The binder covers a patch of a Bacteroidota 3-hydroxyacyl-ACP dehydratase where a helix, several strands and nearby loops meet, mixing hydrophobic side chains with a few polar and charged ones.

Target sequence: MTNAQPYIPQQPPFVMVDYLLECSEHSAVTQFSIRPENIFVQNGQLAEPGLIENIAQTAAAQAGFISHKAGLPPPVGFIASIDNLEIFALPAVEKTLTSTVEVTNRVFNVAIISGKVACGGQMLARCEMKIFLQPGE

Starting antibody Fv: VH: QVQLVESGGGLVKPGGSLRLSCAASGFSLKFYLVSWVRQAPGKGLEWVGRIQSKAYGGTTDYAAPVKGRFTFSRDDSKNTLYLQMSSLKTEDTALYYCTTDLTLPSYGILSIGYWGQGTLVTVSS VL: DIQMTQSPSSLSASVGDRVTITCRASQSINIFLNWYQQKPGKAPKFLIYAGDVLEGGVPSRFRGSGSGTDFTLTISSLQPEDFATYYCQQLGGTPWTFGQGTKVEIK

Modelled complex:
Amino acid sequence: MTNAQPYIPQQPPFVMVDYLLECSEHSAVTQFSIRPENIFVQNGQLAEPGLIENIAQTAAAQAGFISHKAGLPPPVGFIASIDNLEIFALPAVEKTLTSTVEVTNRVFNVAIISGKVACGGQMLARCEMKIFLQPGE
Amino acid sequence: QVQLVESGGGLVKPGGSLRLSCAASGFSLKFYLVSWVRQAPGKGLEWVGRIQSKAYGGTTDYAAPVKGRFTFSRDDSKNTLYLQMSSLKTEDTALYYCTTDLTLPSYGILSIGYWGQGTLVTVSS
Amino acid sequence: DIQMTQSPSSLSASVGDRVTITCRASQSINIFLNWYQQKPGKAPKFLIYAGDVLEGGVPSRFRGSGSGTDFTLTISSLQPEDFATYYCQQLGGTPWTFGQGTKVEIK
Repeated sequence: MTNAQPYIPQQPPFVMVDYLLECSEHSAVTQFSIRPENIFVQNGQLAEPGLIENIAQTAAAQAGFISHKAGLPPPVGFIASIDNLEIFALPAVEKTLTSTVEVTNRVFNVAIISGKVACGGQMLARCEMKIFLQPGE
Repeated sequence: QVQLVESGGGLVKPGGSLRLSCAASGFSLKFYLVSWVRQAPGKGLEWVGRIQSKAYGGTTDYAAPVKGRFTFSRDDSKNTLYLQMSSLKTEDTALYYCTTDLTLPSYGILSIGYWGQGTLVTVSS
Repeated sequence: DIQMTQSPSSLSASVGDRVTITCRASQSINIFLNWYQQKPGKAPKFLIYAGDVLEGGVPSRFRGSGSGTDFTLTISSLQPEDFATYYCQQLGGTPWTFGQGTKVEIK
């Protein structure tokens, strides 16, 4: 269980991942506990943008961790697109999310990822993302 | 189910003032950046400016032709954004649209934003 | 400000034709370019974001490509409902300027 924050460019209060549980060149798993003061909390629940951002930061953490192990600075990433987004439920504050991303393809400096978020074994959201990655300095 | 509805347009004389509203339904405006885009009759689209969500500081940016004359504000509790126009000129005559983008900390502005139908502002003596 | 030069300004085409519209930015905008379709009397319809990603419900005959300064919208086989004005918009830096538009008309 590794603190994910060093591998993502976001800083508090915009951090949406806590721990990097698993990471390979093609996938990552993260953990995130929903705090009441989180910027995406409304009416005691994490709103849809928070689930989307949690997936995006899981992808960023994967790329950052891999770059770090290669002795390279973390890449700068942008969400280029979100496709096939499905939101099944919104989680309450104090719940812990487990999120998984898989890199399904790379075309030049665009990574295509499949992402999902679960809580207590229940799937909350899934989507596909194109993430534009620029080499870090 | 998701809608943006602009209102408050009308006929006003040069130098006058007008307040436009952009009301959202079916989603919470709180998390969205809102832009205004205008289109003069028979012309192309022109970006007027934007107001960021309060989570990202609520900052505003305006296009040069309107800077100092137009002011954006938002009332997230009413799910409504406002455009206050003053010192109006004939060249401000246009159909005014509001549109939303989803702002995410990952440096991605996702242009899956919603568009309204527009409200017409006519500035004429 | 980043200027967007869209070409051609208008074109005439027949149903079934392949249509290509270009946008050039005065400086790099990375991938941050949107394409819109607008029919007379209607609000603009969002077609493509991030240069090449189709909005849901947009027919696959529409394709975007490009990065940096040069971007292209292609319609592979023009249909009657595709006769409209097309705009690009850059989101690489404020002001988020639009191209001048390309009117696609029936030949």

The prefixes H: and L: mark the binder's heavy and light chains, and target residues have no prefix. Numbering runs sequentially along each chain. Every structure and every effect on binding here is a computational prediction, not a measurement. Each candidate is made from the running best and compared with it.

The first candidate combines F to H at position H:31 with N to I at position L:30, and is predicted to weaken binding. Originally H:F31 nestles among F40, Q42, A47 and P49, while L:N30 meets F132. The variant cannot be placed reliably on the target, and neither substitution can be blamed alone.

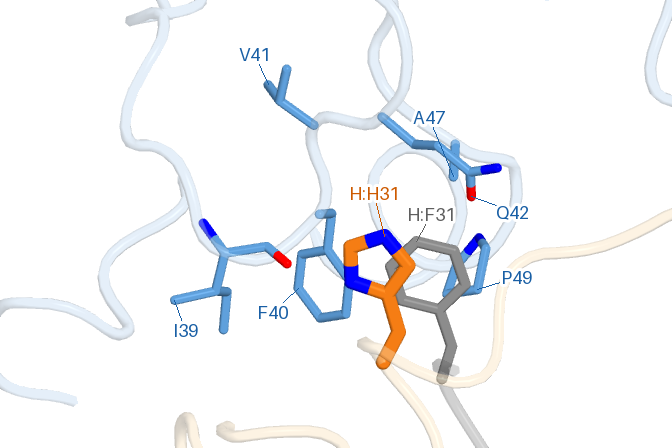
F to H at position H:31 near F40, Q42 and P49, with the old side chain gray, the new one orange and target residues blue. Here and below, any dashes link polar atoms that lie close in one sampled model; the text follows the consensus of the predictions, so the two can differ.

L to P at position H:104, with P to S at position H:105, is expected to hurt. In the starting CDR-H3 loop, H:L104 touches I79, while H:P105 lies against F14, F40 and E53 and makes a backbone hydrogen bond to Q10. No dependable binding geometry emerges afterward, perhaps because moving the proline reshapes the loop.

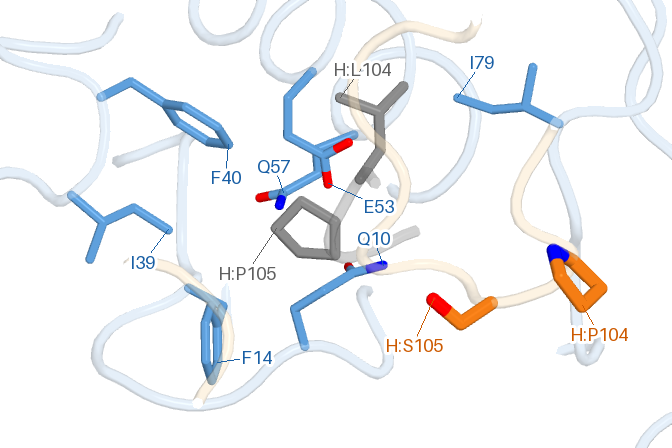
L to P at position H:104 and P to S at position H:105, overlaid on the earlier pose near F14, F40 and E53.

V to D at position L:53 is predicted to stabilize the complex and is carried forward. Valine rests against S81, whereas aspartate has no lasting partner, and L:A50 also loses contact with A80. These contacts do not explain the gain, though a negative charge may suit the neighborhood of K130.

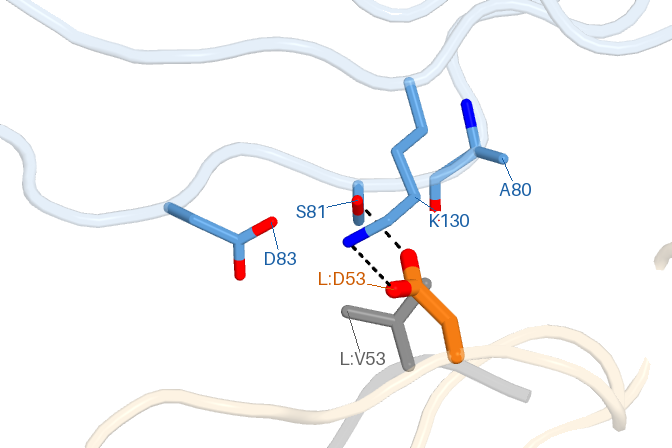
V to D at position L:53, with S81, D83 and K130.

P to D at position H:105 is computed to be highly unfavorable. Proline's ring fits against F14, F40 and E53, but with aspartate the binder's placement becomes uncertain. A carboxylate probably sits poorly between aromatic rings and a glutamate, and the loop also gives up proline's rigidity.

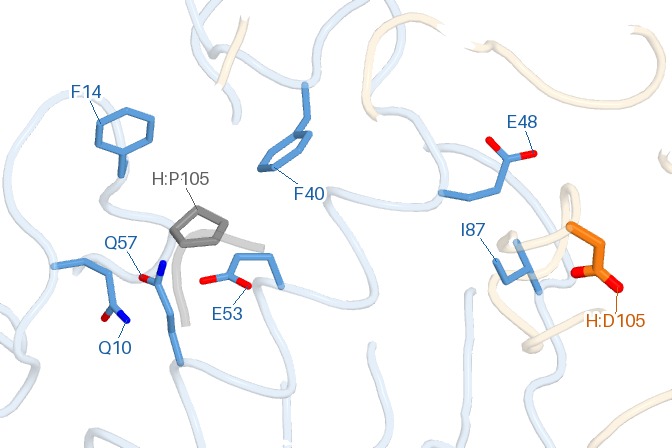
P to D at position H:105, overlaid on the earlier pose near F14, F40 and E53.

With Y to V at position H:107, predicted binding is essentially unchanged, so the running best stands. Tyrosine contacts P9 and F78, and valine contacts F78 and I79. The large ring appears replaceable.

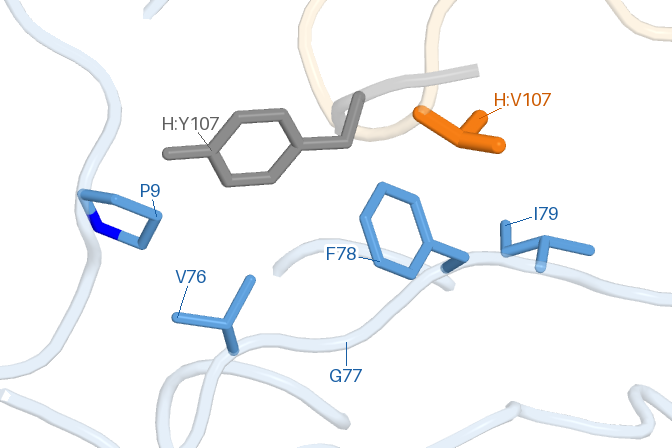
Y to V at position H:107, beside P9, F78 and I79.

G to K at position L:56 is computed to be neutral and is not kept. A glancing contact with D83 gives way to one with N84, and H:Y107 picks up I79. The added charge finds no salt bridge.

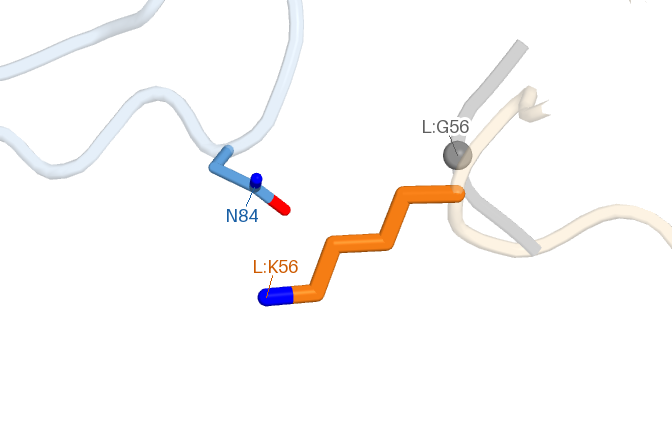
G to K at position L:56, near N84.

D to R at position L:53 is predicted to destabilize the complex. Unlike aspartate, arginine reaches the target, lying against S81 and K130 and forming a salt bridge with D83. Nearby, L:I31 replaces L:Y49 against A80, and L:Y49 gains a hydrogen bond to the I82 backbone. However, arginine brings its positive charge close to that of K130, and repulsion plausibly outweighs the new contacts.

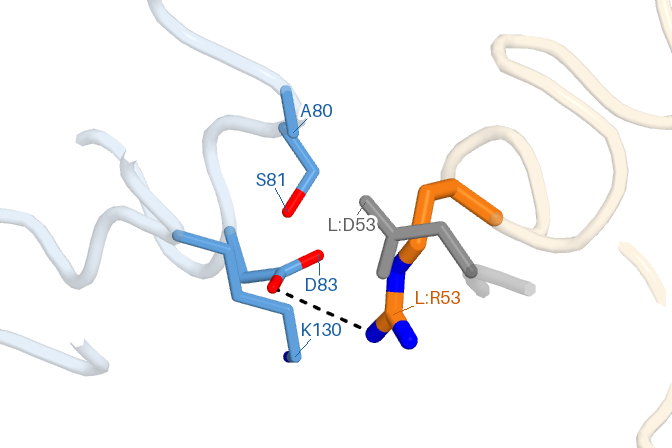
D to R at position L:53, with S81, D83 and K130.

Pairing Y to G at position H:107 with I to L at position L:31 is predicted to strengthen binding greatly, and both enter the running best. Glycine gives up tyrosine's packing with P9 and F78 and only grazes F78 and I79. L:L31 keeps F132 but loses F78. Elsewhere H:L104 gains P49, H:S106 gains I79 and L:L54 gains V110, while H:Y56 loosens from F14. Removing bulk may let the binder settle differently, but neither substitution is tested alone.

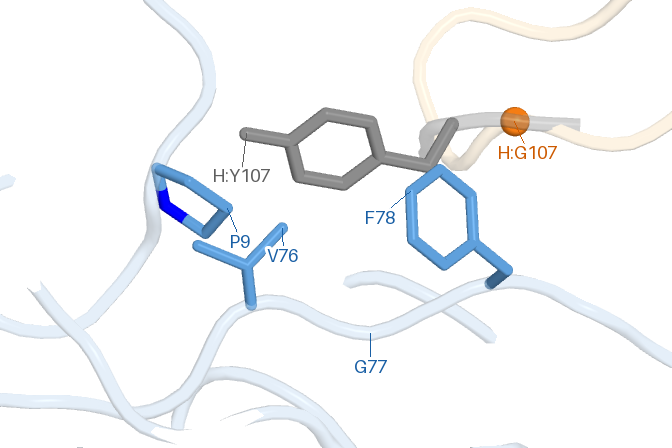
Y to G at position H:107, beside P9, G77 and F78.

Y to N at position H:56, together with L to D at position H:110, is expected to hurt badly. H:56 loses its faint touch on F14. H:L110 lies against I79 and I82, whereas aspartate merely brushes I82. Light-chain contacts shift too, with L:L54 leaving V107 and V110. Placing a charge against two isoleucines is a likely cost, although the pair's effects cannot be separated.

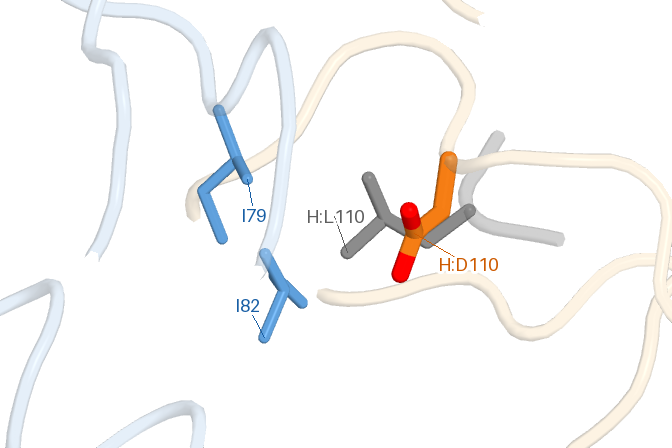
L to D at position H:110, with I79 and I82.

For G to S at position H:107 plus G to R at position L:56, predicted binding is reduced. Serine makes fuller contact with I79, and H:Y56 returns to F14. But the backbone hydrogen bond that L:G56 makes to K130 in the running best disappears, and arginine finds no steady partner. Losing either glycine could be responsible.

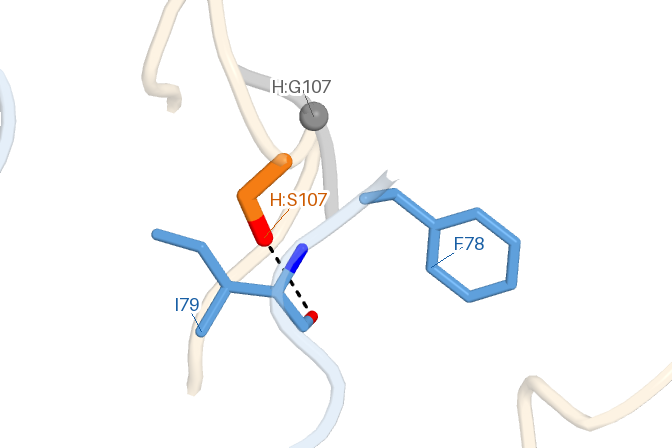
G to S at position H:107, beside F78 and I79.

K to N at position H:30 and D to N at position L:52 together leave predicted binding about the same, and neither is kept. H:30 goes from skimming V41 and Q42 to skimming only Q42. L:52 loses both a salt bridge with K130 and a close approach to the like-charged D83, changes that may cancel.

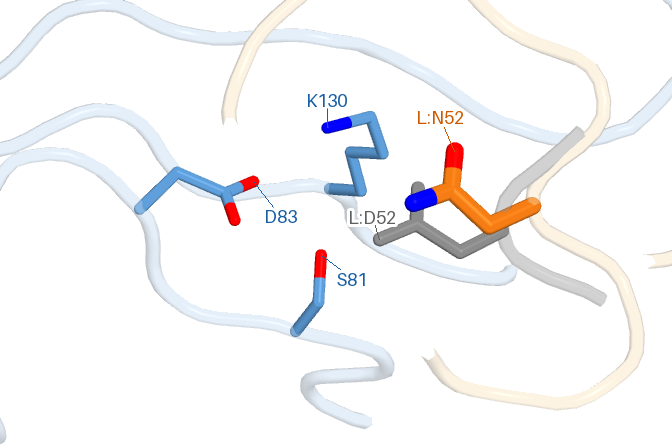
D to N at position L:52, with S81, D83 and K130.

A candidate with S to R at position H:106 and L to F at position L:31 is predicted to destabilize the complex severely. Beforehand, H:S106 hydrogen-bonds to E53 through both backbone and side chain and touches I79, while L:L31 meets F132. The variant has no trustworthy bound arrangement. Arginine may be too large for serine's niche, though phenylalanine could contribute.

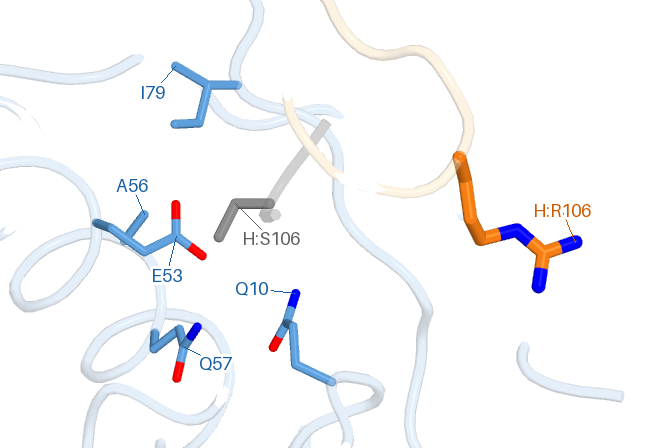
S to R at position H:106, overlaid on the earlier pose near E53, Q57 and I79.

K to R at position H:30 is expected to make little difference and is not adopted. Where lysine only skims V41 and Q42, arginine hydrogen-bonds to the backbones of I39 and V41. Such bonds may simply repay the cost of displacing water and ordering a long side chain.

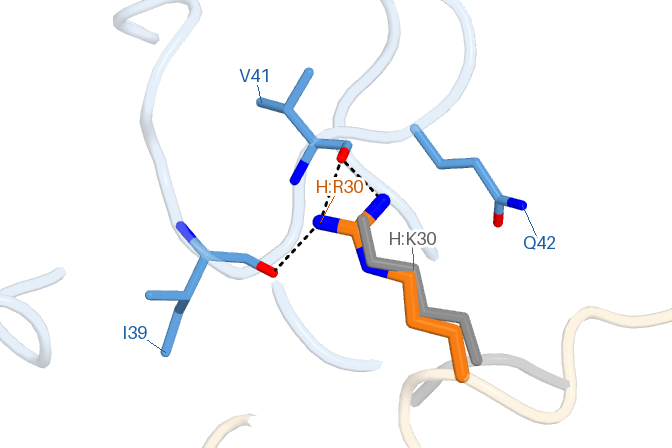
K to R at position H:30, with I39, V41 and Q42.

F to S at position H:31 is predicted to weaken binding sharply. Serine retains P49 but loses F40, Q42 and A47, and a new contact between H:K30 and Q42 does not compensate. The phenyl ring appears to fill a space that a small polar group cannot.

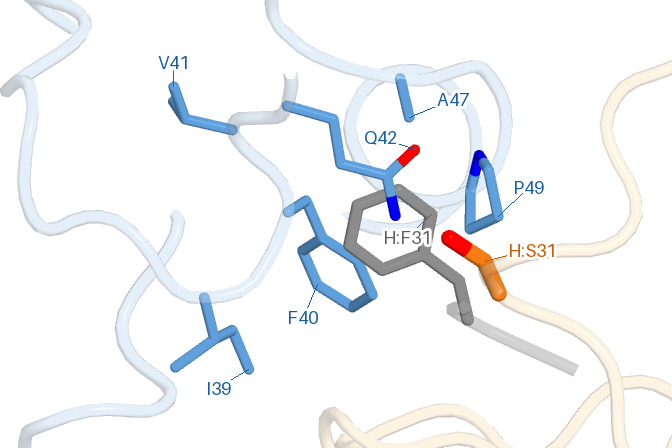
F to S at position H:31, among F40, Q42, A47 and P49.

A to L at position H:55 is computed to be highly favorable and joins the running best. Alanine has no persistent contact, while leucine lightly reaches F14 and I39, and its neighbor H:Y56 settles back against F14. The direct contacts are modest for so large a gain, so leucine may act partly by positioning that tyrosine.

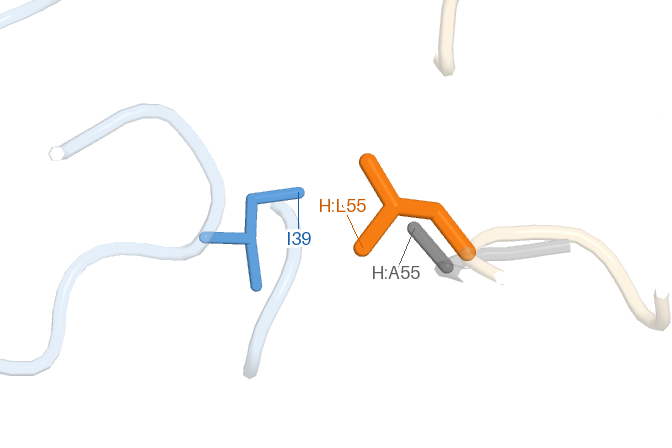
A to L at position H:55, near I39.

S to G at position H:28 has no appreciable predicted effect, and serine stays. Its hydrogen bond to Q42 dwindles to a passing touch with glycine, suggesting that this bond contributes little.

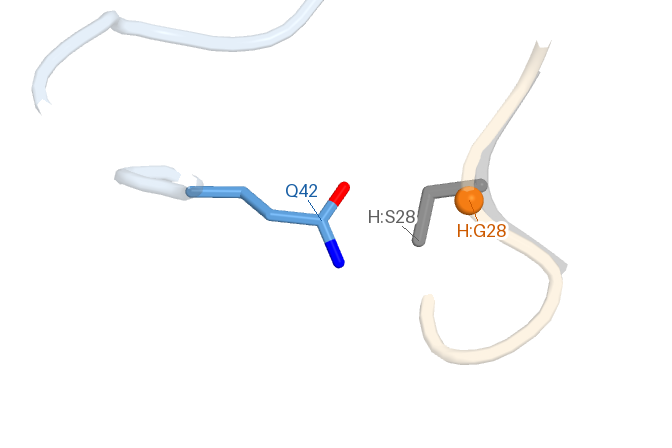
S to G at position H:28, near Q42.

The best design overall carries V to D at position L:53, Y to G at position H:107, I to L at position L:31 and A to L at position H:55. Its predicted binding is greatly improved over the start, and its interface is modelled with confidence.

Final sequence: VH: QVQLVESGGGLVKPGGSLRLSCAASGFSLKFYLVSWVRQAPGKGLEWVGRIQSKLYGGTTDYAAPVKGRFTFSRDDSKNTLYLQMSSLKTEDTALYYCTTDLTLPSGGILSIGYWGQGTLVTVSS VL: DIQMTQSPSSLSASVGDRVTITCRASQSINLFLNWYQQKPGKAPKFLIYAGDDLEGGVPSRFRGSGSGTDFTLTISSLQPEDFATYYCQQLGGTPWTFGQGTKVEIK

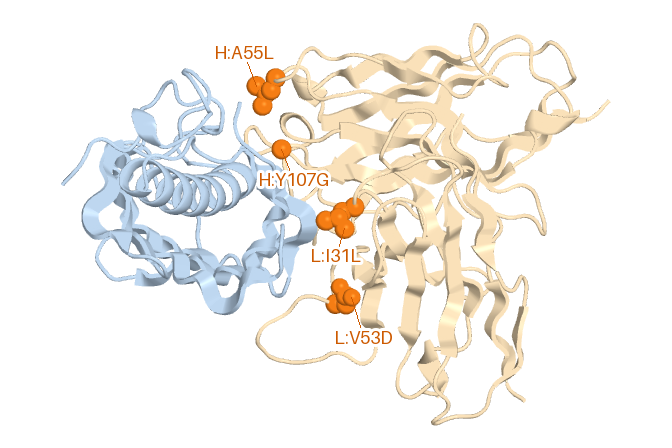
The final complex, with the target pale blue, the binder pale orange and side chains that differ from the start as orange spheres.

Against this target, the predictions favor a hydrophobic core with a small polar anchor: phenylalanine at H:31 against F40 and P49, leucine at H:104 beside P49 and I52, proline at H:105 against F14 and F40, serine at H:106 bonded to E53, and leucine at H:110 over I79 and I82. Single substitutions support H:31 and H:105, while the evidence for the others comes from pairs. Around this core, the predictions favor leucine at H:55 near F14 and I39, glycine at H:107 together with leucine at L:31, and aspartate at L:53. They argue against shrinking H:31, putting charges at the close-fitting CDR-H3 positions, or placing arginine at L:53 beside K130. Hydrogen bonds from H:28 and H:30 appear to offer little.